Biochemist: The target is the bacterial ribonuclease VapC: MVKEVRFLVDSVILIDHLNGVEAATRFLEQNAERVAVSVITRAEVLAGARPRTVARLKRLLDLFPTLDISSEIADLAAAMRRKHRWKLPDAFQAALARHHRLRLATRDTRDFKPATHRFVVVPYAI

The starting antibody Fv, numbered sequentially along each chain, is: VH: QVQLKESGPGLVAPSQSLSITCTVSGFSLTDYEVHWVRQPPGKGLEWLGVISVGGSTHYNSALMSRVSISKDNSKSQVFLKMKSLQTDDTAMYYCARGPDDDDKSDALGDYWGQGTSVTVSS VL: QAVVTQESALTTSPGETVTLTCRSSTGTSIAMYEVNWVQEKPDHLFTGLIGGLGERLPGVPARFSGSLIGDKAALTITGAQTEDEAIYFCALDSPFYVVFGGGTKLTVL

Co-folded model of the target and the binder:
């Protein structure tokens, strides 16, 4: 079995999927063995969810490899925040993607423009 | 015996605010969430939002700038407030019980109030 | 936000089995949602029928059942009665919001 994670998914991709956006679901299904989530994504998705749904949502999120934050990742995120003026959660996502050599999948292109940041992929538009 | 009862103003002028109170009995607001739903005349149901057991709220995204839900557990009351009403906000307004935040068998809308009519007219 | 599609109207006869369906317009599997079923009778009398785990709610006649069939949620009435003439709504319960279907008017003749 080839275990090859290529994508770190941003919160918006999971939120779109959970909201029934077909393009998000298709992206996740097509890349099922190649996707990881960060603890940042996990926290953002759980924090936005209705309390009633949290238990089943935790079980869903447990299906993904989950990337933790180390002090090394935090140092990289701090540097990226200073350089690009990204909000700290975005800086952590970028740091995780770069540290693990993953593409960051997002459709929030205000800060994460593929033209300027080659690690970013925008898998669909809505 | 589980009951929900809405009480509202009946008639509201355009651009004014709406306040509706849902008084519940037969269960505790510390055990169940309460949803707000409306039905315009001759039309289907539109979910407005929910207040969870712990007091967090979620709203219909199309309306969230105008809608606020709160509650008073000790009075067994849930409150719906809407601002900037227009004639298309005319509807029956309902509160409905939903299960708490653990994987329980009961679901959204096992019990509904009788509804209160709100007409937005000058 | 997802659009939820139901048949606008169905007609059946007493004693017949009828199935009402509910699906998301996005083509996403309905199994991703907890789907609830609610009955509206005159005058604006709403009662729950089927909970989000597919369970029949207390006091609901045994002829009502909820299921998943392909990409749709289904409410089946086995042996329809004249008092089952009503409007039936499904509600998709997601982590962030709830969406009601447009409702199915069931006529029992």
């Amino acid at each position: 079995m080839v275990k090859e994670v290529r994508f770190l998914v941003d919160s918006v991709i999971l939120i779109d999927h959970l909201n029934g956006v077909e393009a998000a679901t298709r992206f996740l299904e097509q890349n099922a063995e190649r996707v990881a989530v960060s603890v940042i994504t996990r926290a953002e998705v759980l924090a936005g969810a209705r309390p009633r749904t949290v238990a089943r949502l935790k079980r869903l999120l447990d299906l993904f490899p989950t990337l933790d934050i180390s002090s090394e990742i935090a140092d990289l995120a701090a540097a990226m925040r200073r350089k690009h003026r990204w909000k700290l959660p975005d800086a952590f996502q970028a740091a995780l993607a770069r540290h693990h050599r993953l593409r960051l999948a997002t459709r929030d292109t205000r800060d994460f423009k593929p033209a300027t940041h080659r690690f970013v992929v925008v898998p669909y538009a809505i | 015996q589980v009951q929900l009862k809405e009480s509202g103003p009946g008639l509201v002028a355009p651009s004014q605010s709406l306040s509706i109170t849902c008084t519940v009995s037969g269960f505790s607001l510390t055990d169940y969430e309460v949803h707000w739903v409306r039905q315009p005349p001759g039309k289907g149901l539109e979910w407005l939002g929910v207040i969870s057991v712990g007091g967090s709220t979620h709203y219909n995204s199309a309306l969230m700038s105008r809608v606020s839900i709160s509650k008073d557990n000790s009075k067994s009351q849930v409150f719906l407030k809407m601002k900037s009403l227009q004639t298309d906000d005319t509807a029956m307004y309902y509160c409905a019980r939903g299960p708490d935040d653990d994987d329980k068998s009961d679901a959204l809308g096992d019990y509904w109030g009788q509804g209160t009519s709100v007409t937005v007219s000058s | 936000q997802a659009v939820v599609t139901q048949e606008s109207a169905l007609t059946t006869s007493p004693g017949e089995t009828v199935t009402l369906t509910c699906r998301s317009s996005t083509g996403t599997s309905i199994a991703m949602y907890e789907v609830n079923w609610v009955q509206e009778k005159p005058d604006h009398l709403f009662t729950g029928l089927i909970g989000g785990l597919g369970e029949r709610l207390p006091g609901v006649p045994a002829r009502f059942s909820g299921s998943l069939i392909g990409d749709k949620a289904a409410l089946t009435i086995t042996g329809a009665q004249t008092e089952d003439e009503a409007i039936y709504f499904c509600a998709l319960d997601s982590p962030f919001y709830v969406v009601f279907g447009g409702g199915t008017k069931l006529t029992v003749l």

Structural biologist: All the structures and binding effects here are computed predictions, with no laboratory measurement behind them.

Biochemist: What does L:P95A do, in the light chain's CDR-L3?

Structural biologist: It is predicted to impair binding. In the parent, L:P95 shares a backbone hydrogen bond with the target's R50 and rests against T53 and L57 (unprefixed residues are the target's). The mutant cannot be placed reliably, so this parent may depend on proline's bulk or rigidity.

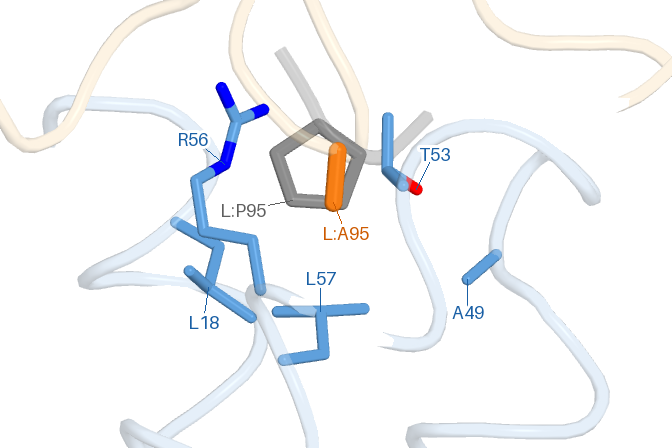
L:P95A near T53, R56 and L57, with the old side chain gray, the new one orange and target residues blue. Throughout, dashed lines are the polar contacts of just the one model drawn; some don't hold up in repeat predictions, and the text doesn't count them.

Biochemist: What about L:D93Y and L:F96I, with the heavy-chain edits H:E33L and H:H58R?

Structural biologist: That mutant ranks worse. It removes the salt bridges from H:E33 to R50 and from L:D93 to R50 and R52, and puts a positive charge where H:H58 meets R50. L:F96 also loses its ring. With no dependable pose, I can't single out a cause.

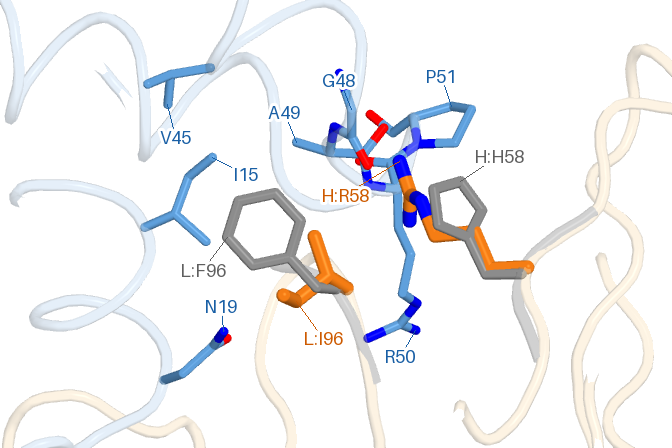
L:F96I and H:H58R, laid onto the parent's pose, near I15, G48, A49 and R50.

Biochemist: And H:E33T, L:T26Y, L:S94P and L:Y97W together?

Structural biologist: They are predicted to be deleterious, and the pose is uncertain. Threonine cannot keep the H:E33 salt bridge. Proline could strain the backbone that bonds to R50, and tryptophan may fit poorly where L:Y97 meets N19. L:T26 only grazes G20 and E22 in the parent.

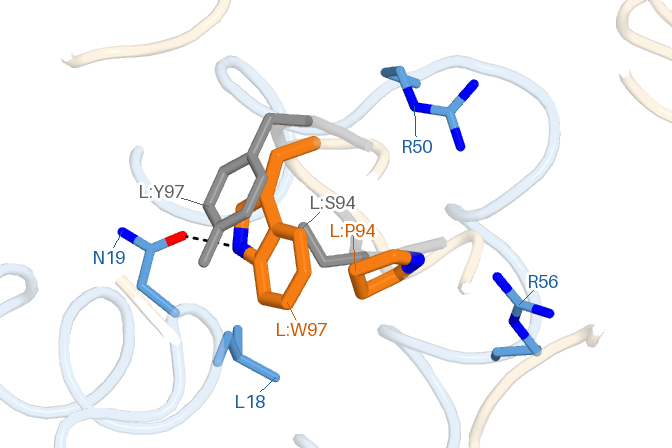
L:S94P and L:Y97W near L18, N19, R50 and R56.

Biochemist: How does L:S94E fare alone?

Structural biologist: It ranks worse, with no trustworthy pose. L:S94 binds R50 through a backbone hydrogen bond. Despite the nearby arginines, a long acidic side chain may not fit there.

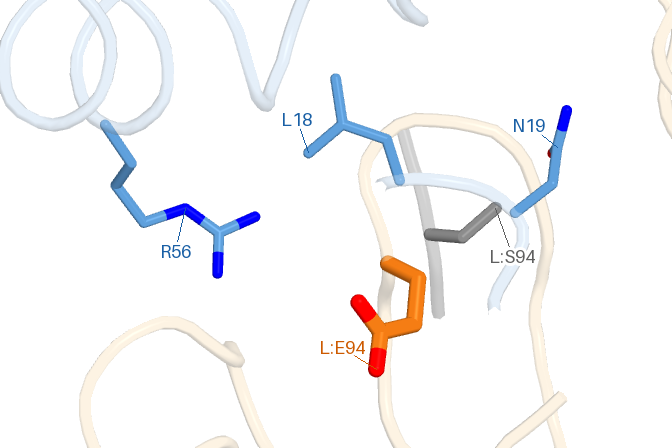
L:S94E near L18, N19 and R56.

Biochemist: What happens with H:E33I, H:S56D, L:D93E and L:F96A?

Structural biologist: Binding is predicted to suffer, and the placement is unreliable. Alanine would leave a gap where L:F96 nestles against I15, L18, G48 and A49. The other edits remove an acid at R50, lengthen another, and add charge beside P51. Any could contribute.

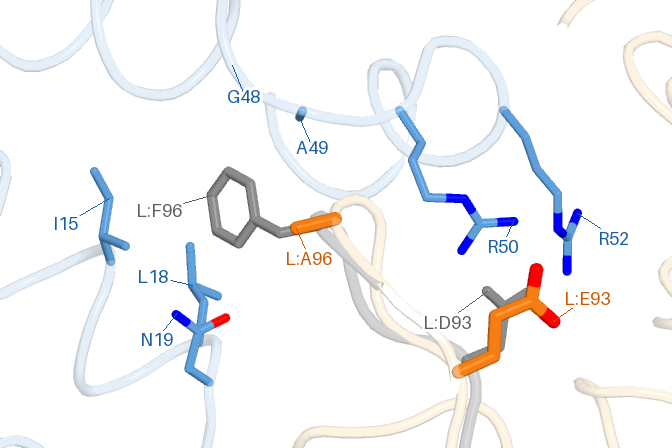
L:F96A and L:D93E, laid onto the parent's pose, near I15, L18, R50 and R52.

Biochemist: Next come H:E33S, L:T28A, L:S94G and L:P95A.

Structural biologist: This mutant ranks worse. Every side chain shrinks, giving up the H:E33 salt bridge and trimming residues that touch G20, T53 and L57. No convincing pose emerges, and the effects can't be separated.

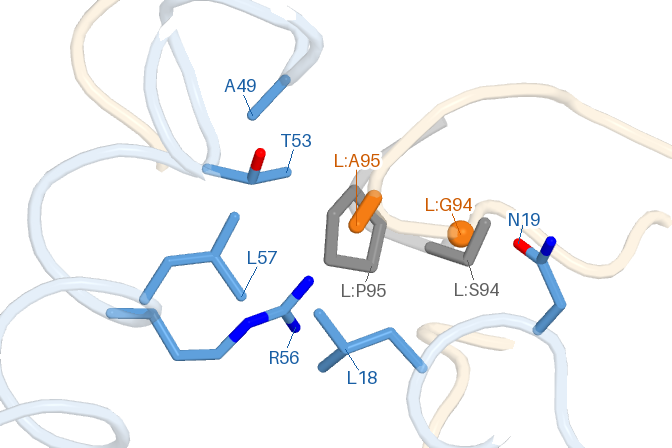
L:P95A and L:S94G near L18, N19, T53 and L57.

Biochemist: What of L:M32N, L:E34D, L:S94L and L:P95V?

Structural biologist: The set is predicted to impair binding. It shortens L:M32, which lies against H17, and L:E34, which pairs with R52 and R56. It also adds branched side chains where CDR-L3 approaches R50. Crowding is possible, but the pose is too uncertain to tell.

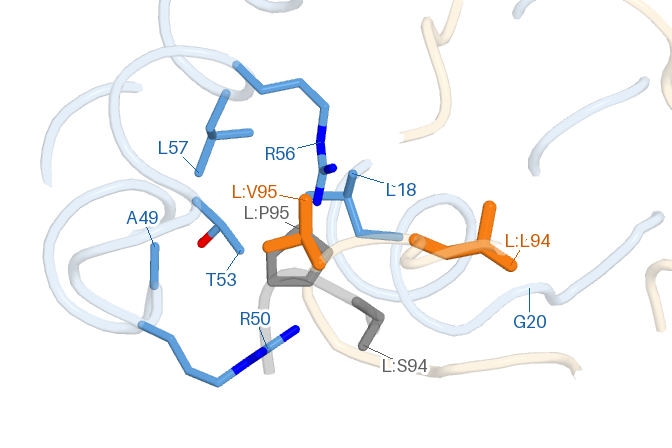
L:P95V and L:S94L near L18, R50, T53 and L57.

Biochemist: And H:P99L, L:E34D, L:F96H and L:V98P?

Structural biologist: That ranks far worse, without a credible pose. Histidine brings polarity to the largely nonpolar site of L:F96. Removing the proline beside R52, adding one near R50 and shortening L:E34 could also disturb the loops.

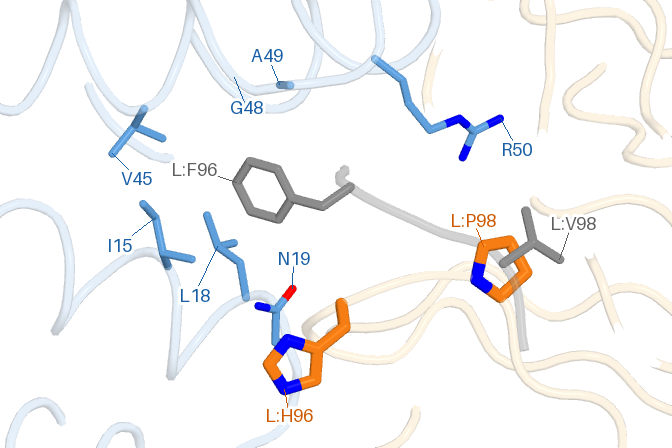
L:F96H and L:V98P, laid onto the parent's pose, near I15, L18, A49 and R50.

Biochemist: What does L:F96L do by itself?

Structural biologist: It is predicted to be deleterious, and the pose becomes unreliable. Leucine is still hydrophobic, so the patch formed by I15, L18, G48 and A49 seems to need phenylalanine's size or flat shape.

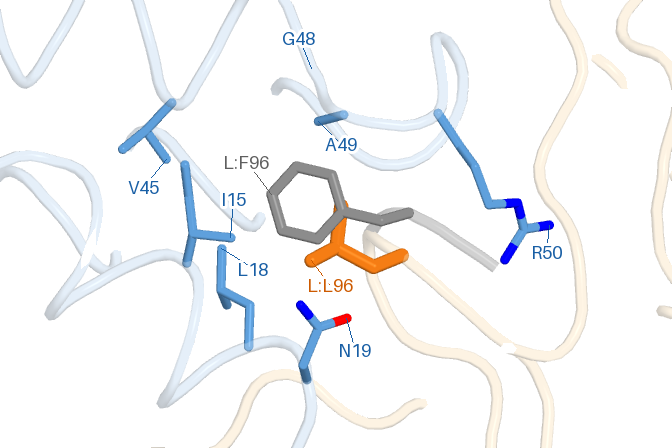
L:F96L near I15, L18, G48 and A49.

Biochemist: How about L:T28N in CDR-L1?

Structural biologist: It is predicted to be neutral, so the parent stays. Threonine touches G20, while asparagine makes no lasting contact. That touch apparently matters little.

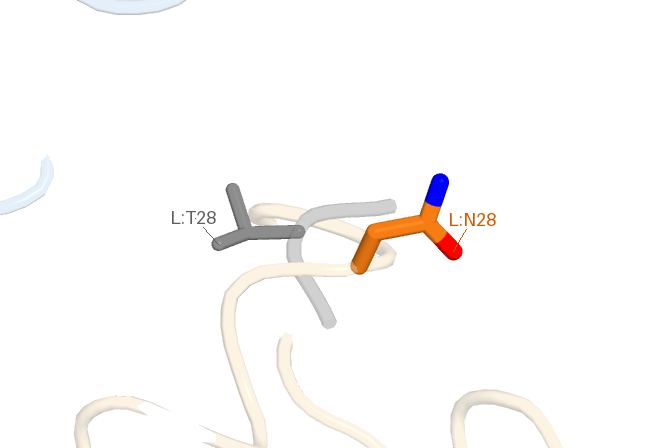
L:T28N, with the parent laid onto the mutant's pose and no target residue close enough to draw.

Biochemist: And H:D102E in CDR-H3?

Structural biologist: It ranks about the same. Aspartate only brushes R52, whereas the longer glutamate settles against it, without evident benefit. The starting design remains the parent.

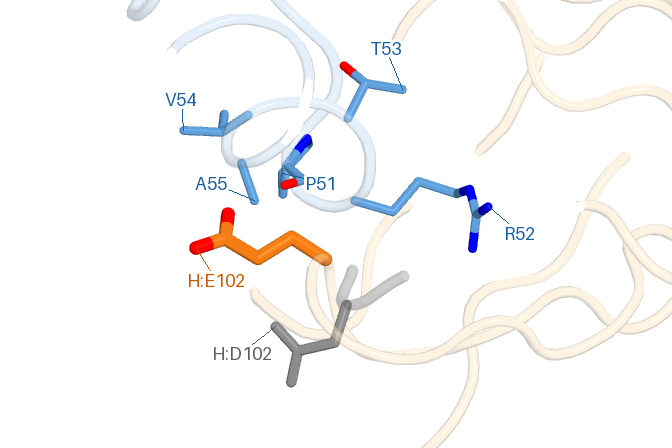
H:D102E near P51, R52 and T53.

Biochemist: What does L:Y97E do?

Structural biologist: The edit is predicted to impair binding. Tyrosine lies against N19 and hydrogen-bonds to its backbone. The mutant has no reliable pose, suggesting that a flexible acid cannot replace that ring and hydroxyl.

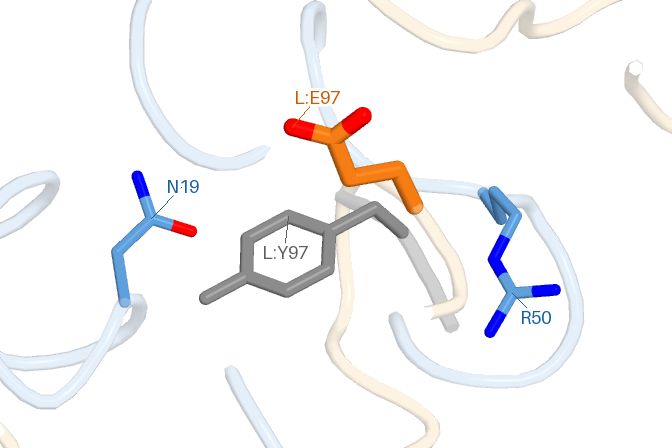
L:Y97E near N19 and R50.

Biochemist: What about L:E34Q?

Structural biologist: It ranks far better and becomes the parent. Glutamate's salt bridges with R52 and R56 give way to a hydrogen bond from glutamine to R52. Meanwhile H:D102 gains a salt bridge with R52 and contact with T53, and H:H58 reaches A49. Perhaps there were too many acids around R52, and neutralizing one lets CDR-H3 close in.

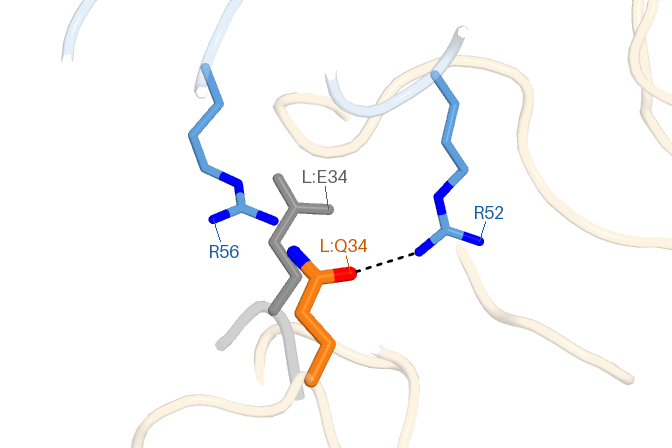
L:E34Q near R52 and R56.

Biochemist: And L:S94G on that parent?

Structural biologist: It is predicted to be beneficial and is carried forward. The backbone bond to R50 survives, and L:M32 shifts from G20 to L18. However, serine's hydrogen bond to N19 in this parent is lost, as are the links from H:E33 to R52 and L:P95 to L57. The contacts don't explain the gain, though glycine may let the loop relax.

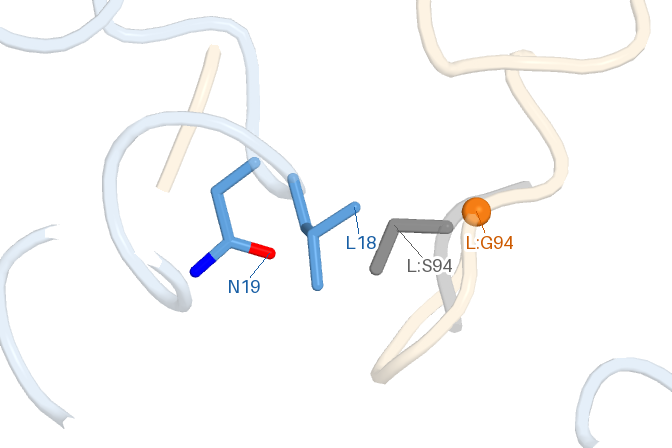
L:S94G near L18 and N19.

Biochemist: Then H:D102E, H:D103E, H:S105N and L:P95A?

Structural biologist: Together they are predicted to improve binding, making this the new parent. H:E102 keeps its backbone bond to R52 and its salt bridge with R56, and now lies along R56, but loses the R52 salt bridge and T53 hydrogen bond. H:E103 still pairs with R59, and H:N105, like the serine, makes no stable contact. L:A95 holds the R50 backbone bond and touches T53. H:P99 gains a backbone bond to R52, and L:M32 regains G20.

No single edit can take the credit. On the starting design, L:P95A alone ranks worse and H:D102E is neutral, so context seems to matter.

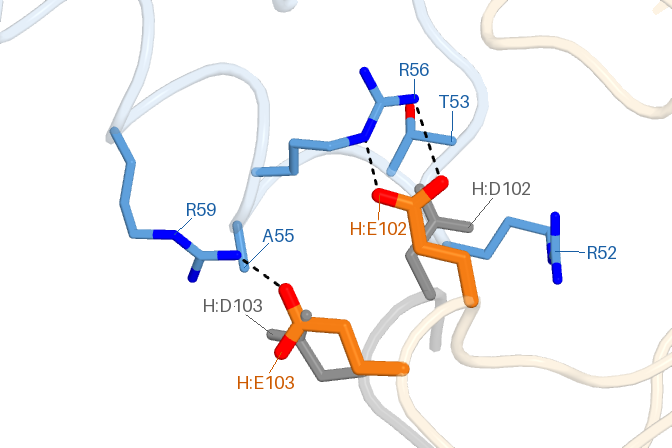
H:D102E and H:D103E near R52, T53, R56 and R59.

Biochemist: What does H:H58W do in CDR-H2?

Structural biologist: It ranks worse and is dropped. Tryptophan keeps the hydrogen bond to the G48 backbone and the contact with R50, and adds A49 and P51, while L:S29 reaches G20. Those contacts don't account for the decline, although the larger ring may fit awkwardly.

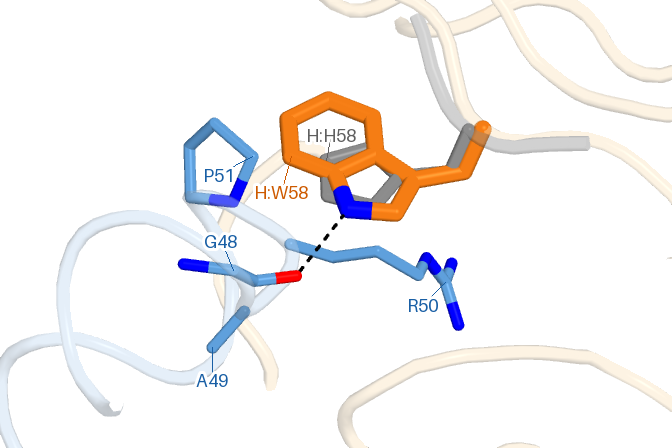
H:H58W near G48, A49, R50 and P51.

Biochemist: And L:Y33R?

Structural biologist: It is predicted to be strongly deleterious. Tyrosine rests on N19 and bonds to its backbone, whereas arginine merely skims T25 and R56. The pose shifts: H:E33 gains R52 and H:D100 gains P51, but H:S52 leaves P51, and H:E102 loses T53 and its backbone bond to R52. Losing the ring and adding positive charge near an arginine-rich surface may both hurt.

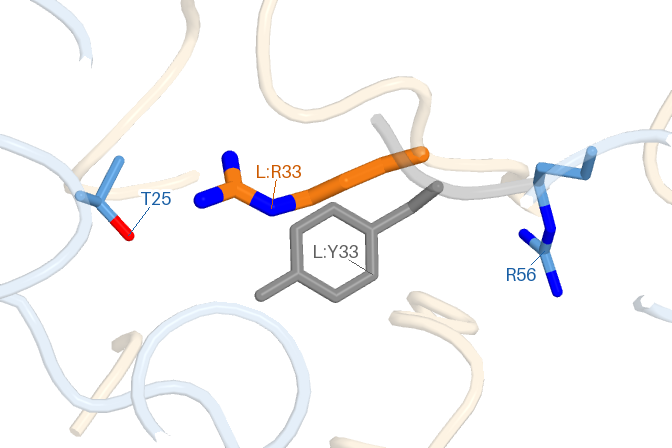
L:Y33R near T25 and R56, with the parent laid onto the mutant's pose.

Biochemist: Which design is best overall?

Structural biologist: The one carrying L:E34Q, L:S94G, L:P95A, H:D102E, H:D103E and H:S105N. It ranks far better than the start, with a confidently predicted interface. Its sequence is: VH: QVQLKESGPGLVAPSQSLSITCTVSGFSLTDYEVHWVRQPPGKGLEWLGVISVGGSTHYNSALMSRVSISKDNSKSQVFLKMKSLQTDDTAMYYCARGPDDEEKNDALGDYWGQGTSVTVSS VL: QAVVTQESALTTSPGETVTLTCRSSTGTSIAMYQVNWVQEKPDHLFTGLIGGLGERLPGVPARFSGSLIGDKAALTITGAQTEDEAIYFCALDGAFYVVFGGGTKLTVL

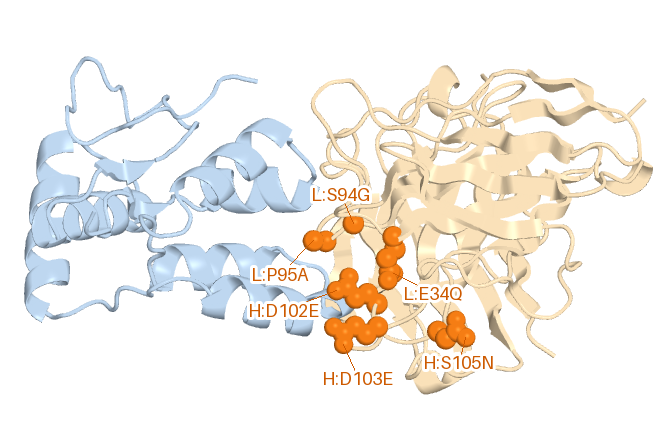
The final complex, with the target pale blue, the binder pale orange and side chains that differ from the start as orange spheres.

Biochemist: So what does this target want from a binder?

Structural biologist: The predictions favor well-placed acids facing its arginines: H:E33 at R50, L:D93 at R50 and R52, H:E102 at R56 and H:E103 at R59. Neutral glutamine is preferred at L:34, beside R52. They also favor aromatic rings, with L:F96 on the I15 and L18 patch and L:Y33 and L:Y97 at N19. Glycine at L:94 suits the backbone approach to R50, while alanine at L:95 is supported only alongside the other final edits.

They disfavor shrinking L:F96, replacing either tyrosine with a charged residue, putting glutamate at L:94, and enlarging H:H58 to tryptophan. An extra salt bridge or a broader contact does not by itself mean better predicted binding.